# A helical minibinder against an Acetobacteraceae tetratricopeptide repeat protein

The target was a tetratricopeptide repeat protein from Acetobacteraceae.

Target sequence: MNYQLSPYHRHFLFPTWIRRIRARKIIRLANQARDARQWSLATENFHEALKQVPHRYDLWVQYGHALKESGLIIDAELSYRIALHGNPECADTYLQLGHVLKLQNRLAEAKAAYQEASRLDPNLSKNI

Starting binder: MSEEKKKKRREIYDILLKALEELIKAKKKADPDDPESGEIEELLSILIEFFLDAMFKMRKEEKK

Here is the predicted structure of the unmutated complex.
Amino acid sequence: MNYQLSPYHRHFLFPTWIRRIRARKIIRLANQARDARQWSLATENFHEALKQVPHRYDLWVQYGHALKESGLIIDAELSYRIALHGNPECADTYLQLGHVLKLQNRLAEAKAAYQEASRLDPNLSKNI
Amino acid sequence: MSEEKKKKRREIYDILLKALEELIKAKKKADPDDPESGEIEELLSILIEFFLDAMFKMRKEEKK
Repeated sequence: MNYQLSPYHRHFLFPTWIRRIRARKIIRLANQARDARQWSLATENFHEALKQVPHRYDLWVQYGHALKESGLIIDAELSYRIALHGNPECADTYLQLGHVLKLQNRLAEAKAAYQEASRLDPNLSKNI
Repeated sequence: MSEEKKKKRREIYDILLKALEELIKAKKKADPDDPESGEIEELLSILIEFFLDAMFKMRKEEKK
């Protein structure tokens, strides 16, 4: 019997550990693009990797960096906030959130994010 | 297409960001061993997948 699988069912066809194996090459390509400062290519590869392993919150941080460098500031904010779901005490991510909020002219929110970054790591105050 | 779509995109993202923030708050308050914690995590996963799909679709629209 043939069924057209919905995107939701396709997402759950494979165990998380198998999806991590599938994502391995894509993550390597994303990191290479990031290191070469090919930000558009980096965002594409991080996006594809996150389709396989959406709970890799460290990749959401890297995706945010690539989105920010590509000028996709609202998307970068979303990516950083998702990353904070998994790593809520990462001072650098709050610093980056502050930067992208400032770029959106949301200065009160940016100040709050910078204050949280400084609370978590006082050495980051120099970047504020 | 340009300015009206950007405004609508921002409005949708603001709603989803608010939902994300509230789910994160609820997760922090939940007992990790309580079934409520598992339900919150499932909702976060669904929301994250919606963000990923929305980001991809809006990037394609912005290109052309």

Nothing here was measured: the structures were computed, and every statement about binding was inferred from them.

## The contact faces of the two helices

The first candidate combined Arg9Asn, Tyr13Leu and Glu21Ile in binder helix 1, and ranked about level with the starting design. Position 9 made no steady contact as either residue. Tyr13 had packed against the target's Ile74, Asp75 and Leu78 and hydrogen-bonded to Asp75, whereas leucine, which has no hydroxyl, kept only Leu78. Ile21 exchanged a salt bridge with target Arg81 for packing on His85. The pose also shifted and binder Leu52 gained contacts, perhaps offsetting the losses. The starting design remained the current lead.

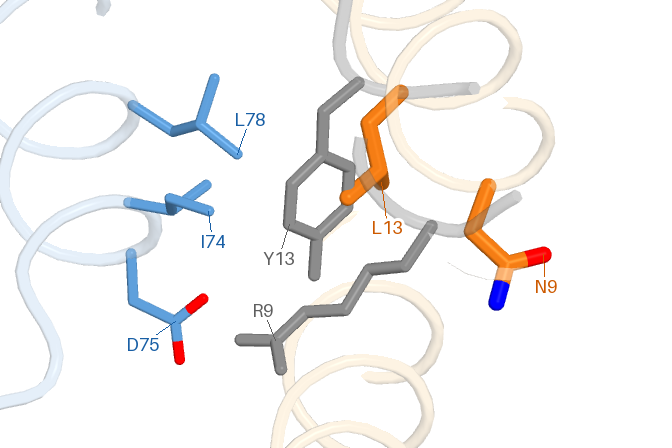
Tyr13Leu and Arg9Asn beside target Ile74, Asp75 and Leu78, with old side chains in gray, new ones in orange and target residues in blue. Each close-up shows one of several predicted models, with close polar atoms joined by dashes; the description keeps to bonds found in a majority of the models.

Arg9Tyr, Leu20Phe and Leu52Ile together also left the ranking about the same, and were set aside. Tyr9 found no steady partner. The larger Phe20 lay against target His85 instead of Arg81 and Ile82. In helix 2, Leu52 had reached the target's His47, Leu50, Lys51 and Trp60, while the beta-branched isoleucine retained just Lys51 and Trp60. The thinner contacts did not explain why the ranking held.

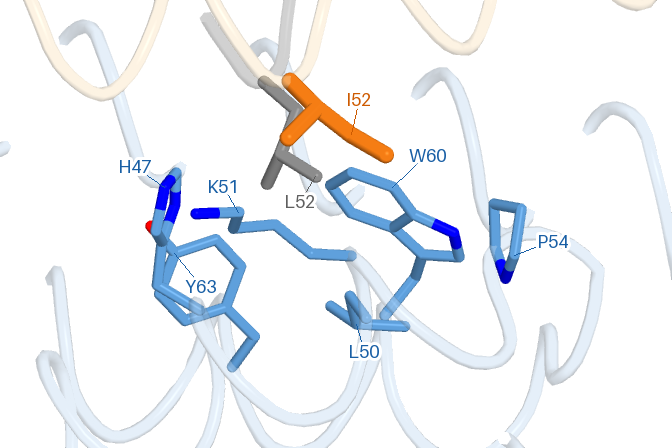
Leu52Ile among target His47, Leu50, Lys51, Pro54, Trp60 and Tyr63.

## Around the edges of the interface

Glu41His, near the start of binder helix 2, ranked lower than the current lead and was dropped. The glutamate had only grazed the target's Tyr57 and His85. The histidine variant could not be placed on the target with confidence, so there were no reliable new contacts to account for the decline.

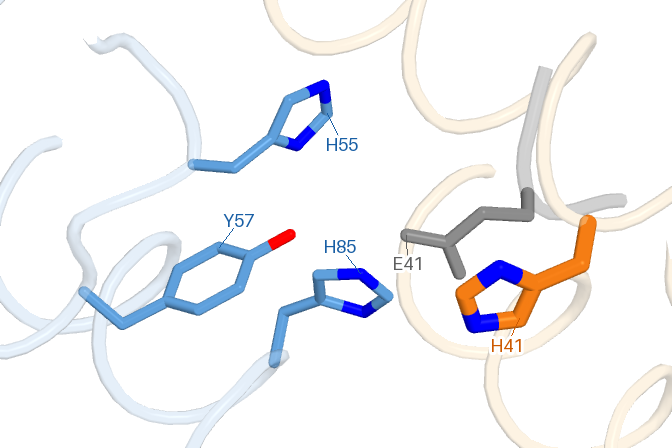
Glu41His near target His55, Tyr57 and His85, with the variant laid onto the earlier design's pose.

With Arg9Gln, predicted affinity was essentially unchanged. The arginine had lacked a steady partner, and the glutamine amide donated a hydrogen bond to target Asp75. An exposed hydrogen bond often gains little because it replaces bonds to water, which may have applied here. The substitution was not kept.

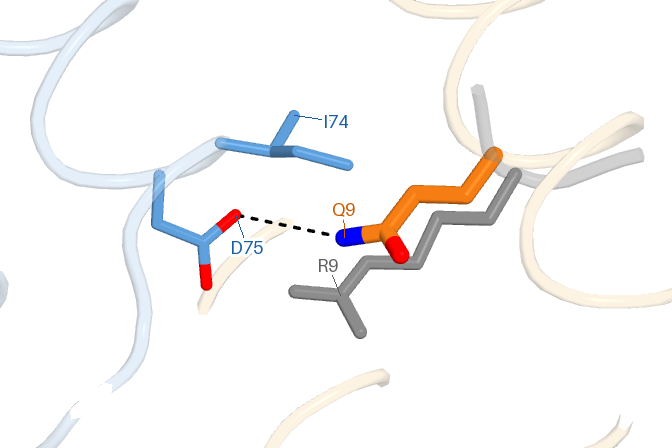
Arg9Gln beside target Ile74 and Asp75.

Glu42Val, in helix 2, ranked neither better nor worse and was left behind. Valine packed on target Phe12, where glutamate had made no lasting contact. Meanwhile the pose shifted: binder Leu20 and Glu21 gained contact with target His85, but Leu44 lost it, and binder Ile48 left target Ile82. The new hydrophobic contact seemed to be part of an even trade.

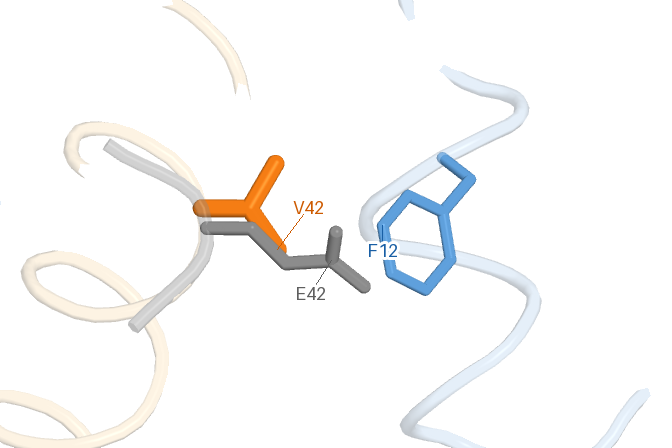
Glu42Val beside target Phe12, with the old binder laid onto the new pose.

The candidate carrying Leu52Asn scored on a par with the current lead, which stayed in place. The asparagine gave up leucine's packing on target Leu50 and Lys51, kept His47 and Trp60, and hydrogen-bonded to His47, including its backbone. In the shifted pose, binder Arg10 formed a salt bridge with target Glu77 but approached the like-charged Arg81 and Arg106. Polar bonds may have compensated for the lost packing.

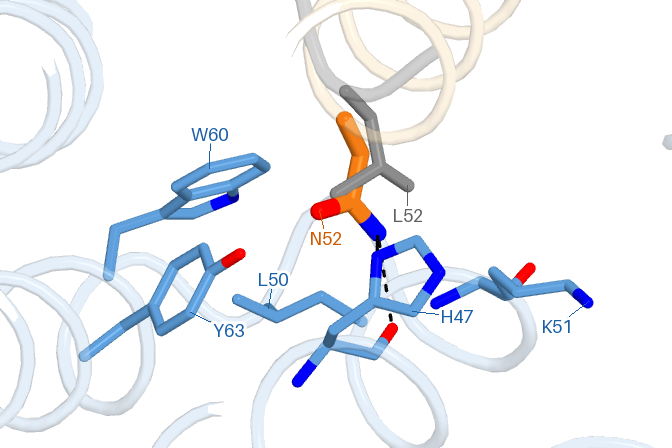
Leu52Asn among target His47, Leu50, Lys51, Trp60 and Tyr63.

## The middle of the interface and the target's His55 loop

Leu17Phe ranked worse and was discarded. Leucine, midway along binder helix 1, had packed against the target's Leu78 and Arg81. The phenylalanine variant yielded no trustworthy pose. A rigid ring may have been too bulky to sit against that target helix, although no reliable structure showed a clash.

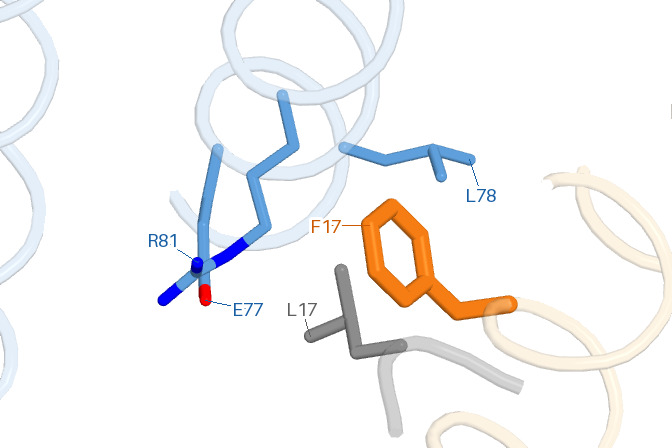
Leu17Phe near target Glu77, Leu78 and Arg81.

Ile48Leu ranked higher and became the current lead. In the middle of binder helix 2, isoleucine had packed on the target's Trp60 and Ile82. Leucine kept Trp60 and reached the loop residue Pro54 instead of Ile82. Elsewhere, binder Leu20 moved from target Arg81 to His85, which binder Leu44 left. Leucine branches farther from the backbone than its isomer and favors helices more, so either shape or helix stability could have contributed.

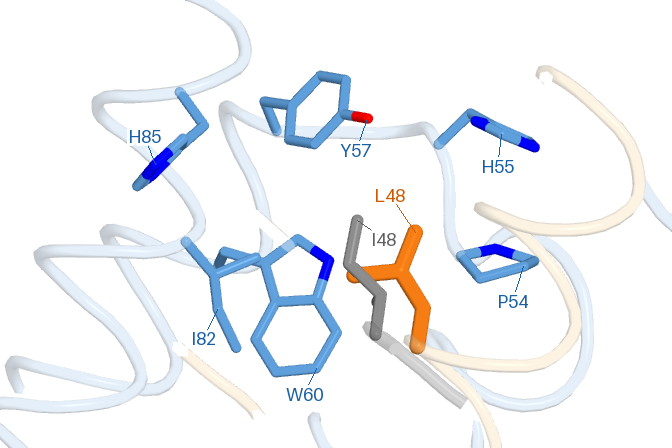
Ile48Leu among target Pro54, His55, Tyr57, Trp60, Ile82 and His85.

Glu41His, now made alongside Leu48, scored above the current lead and was carried forward. Glu41 had no steady contact in this background, but histidine packed against target His55, and binder Leu44 and Leu48 joined it there. The gain came even though binder Tyr13 lost target Ile74 and its hydrogen bond to Asp75. The same substitution had ranked lower with Ile48, suggesting that Leu48 set up a pose in which the histidine could engage the loop.

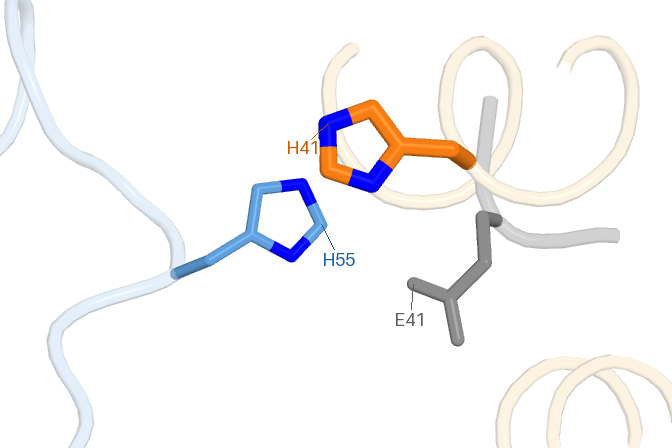
Glu41His beside target His55.

Predicted affinity was higher again with Phe51Met, which joined the current lead. The phenylalanine in helix 2 had packed on target Leu78 and Ile82, and methionine touched only Ile82. However, binder Tyr13 recovered target Ile74 and the Asp75 hydrogen bond, and binder Arg59 packed on Asp75, while binder Met55 lost target Trp60 and Ser79. A slimmer, flexible side chain may have let the surrounding residues settle better, despite touching less itself.

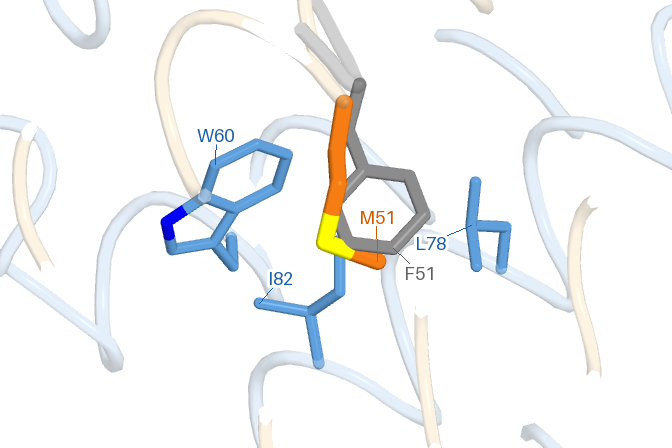
Phe51Met near target Trp60, Leu78 and Ile82.

## Exposed positions and the far end of helix 2

Glu39Ala made no appreciable difference to the ranking and was not retained. Neither side chain had a steady contact with the target, so removing this charge apparently mattered little to the interface.

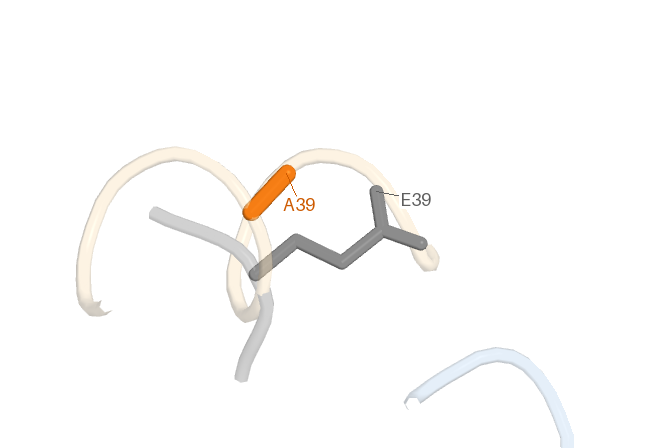
Glu39Ala, with no target residue close enough to be drawn.

Met55Asn scored far below the current lead and was rejected. Methionine had stretched across the target's Tyr63, Asp75 and Leu78, but the shorter, polar asparagine reached only Asp75. The losses extended to helix 1, where binder Arg9 and Tyr13 left target Ile74, and Tyr13 lost its hydrogen bond to Asp75. The long nonpolar side chain probably anchored this end of the interface.

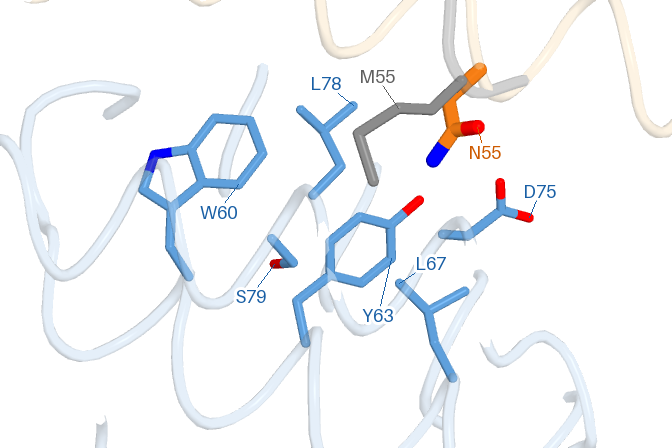
Met55Asn among target Trp60, Tyr63, Leu67, Asp75, Leu78 and Ser79.

A candidate with Asp14Ser, Ala26Glu and Phe56Ile ranked better, and all three passed into the current lead. Positions 14 and 26, in helix 1, had no steady target contact before or after. Phe56 had only brushed target His47, whereas isoleucine packed against it, and neighboring binder Met55 regained target Ser79. A closer fit at His47 was plausible, but the helix 1 changes could have acted through charge or helix stability, and none of the three was tested alone.

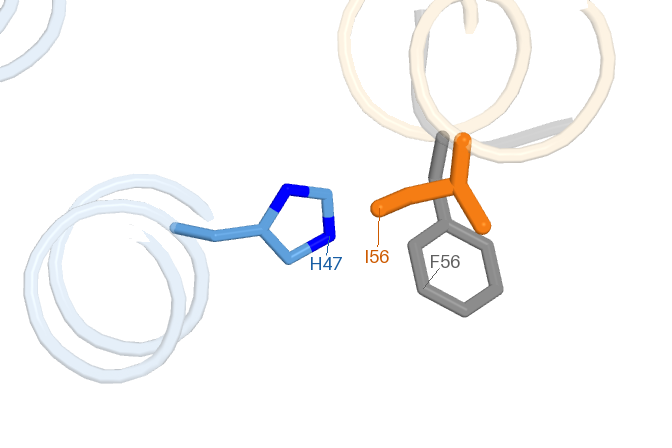
Phe56Ile beside target His47.

## Helix 1, between the target's Ile74 and His85

Ile24Val ranked about equal to the current lead and was not adopted. Isoleucine had packed on target His85, which valine, one carbon shorter, scarcely reached. Binder Leu17 also lost His85, and binder Met55 lost target Ser79. These contacts seemed individually dispensable.

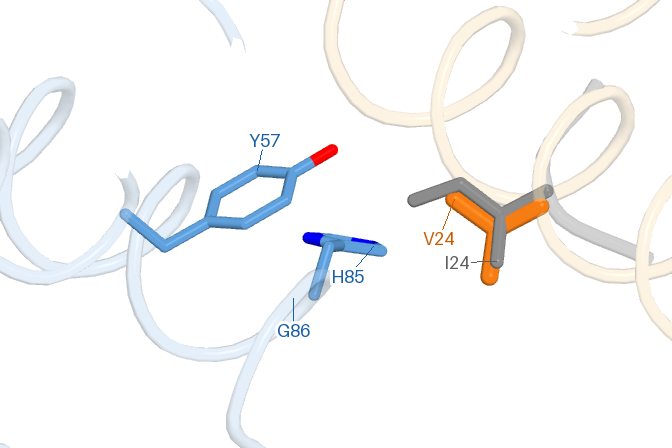
Ile24Val near target Tyr57, His85 and Gly86.

Predicted affinity was far lower for the combination of Tyr13Ile, Leu17Tyr and Glu49Asn, so the current lead stood. Ile13 kept target Leu78 but lost Ile74 and the Asp75 hydrogen bond. Tyr17 hydrogen-bonded to target His85 and still packed on it and Arg81, but gave up leucine's hydrophobic contacts with Leu78 and Ile82. In helix 2, Asn49 lost glutamate's hydrogen bond to target His11 and only skimmed the nearby surface. The blame could not be divided, though the earlier Leu17Phe result made a ring at position 17 a reasonable suspect.

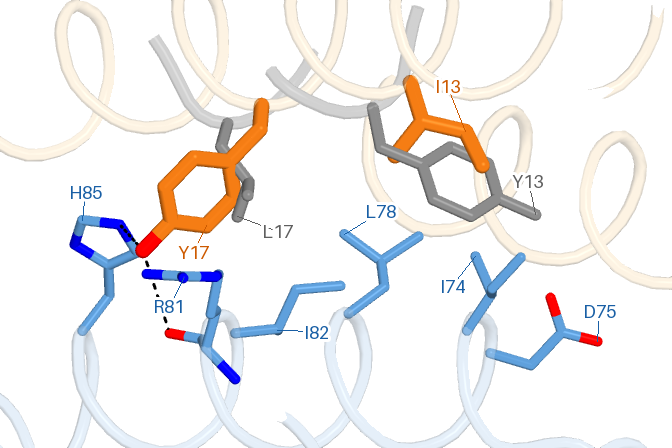
Leu17Tyr and Tyr13Ile along target Ile74, Asp75, Leu78, Arg81, Ile82 and His85.

Arg9Gln, revisited on the current lead, again left the ranking about where it was and was not kept. Arginine now packed on target Ile74, and glutamine preserved that contact while adding a hydrogen bond to Asp75. Binder Arg59 exchanged packing on target Asp75 for a hydrogen bond to Tyr63. As before, an extra polar contact at position 9 brought no predicted advantage.

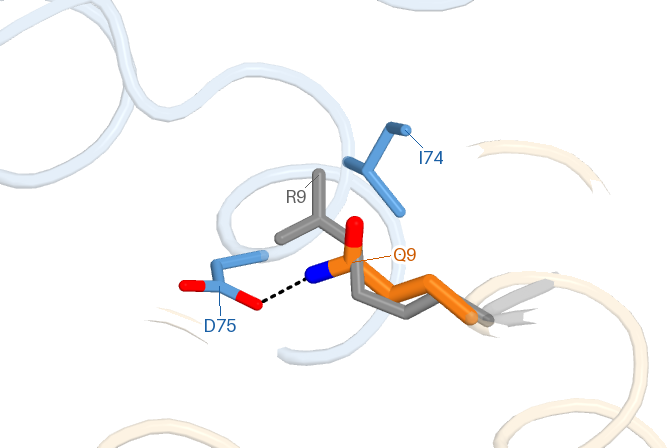
Arg9Gln next to target Ile74 and Asp75.

## What this target wants from a binder

The best design carried Asp14Ser, Ala26Glu, Glu41His, Ile48Leu, Phe51Met and Phe56Ile. It ranked far better than the starting design, with a confidently predicted interface.

Final binder: MSEEKKKKRREIYSILLKALEELIKEKKKADPDDPESGEIHELLSILLEFMLDAMIKMRKEEKK

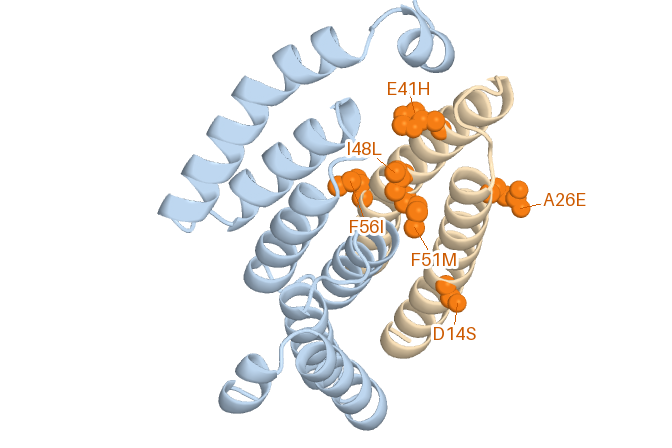
The whole final complex, with the target in pale blue, the binder in pale orange and side chains that differ from the start as orange spheres.

The predictions favored a largely nonaromatic, hydrophobic core. On the binder, that meant leucine at 17 against target Leu78 and Ile82, leucine at 48 against Pro54 and Trp60, methionine at 51 against Ile82, and methionine at 55 across Tyr63 and Leu78. They also favored histidine at 41 against the target's His55 loop, but only once Leu48 was present.

Around that core, the best model had binder Tyr13 and Arg59 engaging target Asp75, binder Glu49 hydrogen-bonding to target His11, and binder Ile56 on target His47, although the value of each was never isolated. Binder positions 9, 24, 39, 42 and 52 tolerated the alternatives tried without gaining from them.

The predictions argued against a short polar residue at binder position 55 and an aromatic ring at 17. Added hydrogen bonds at the rim did not raise the ranking, and the gains were more consistent with well-fitting side chains in and beside the core.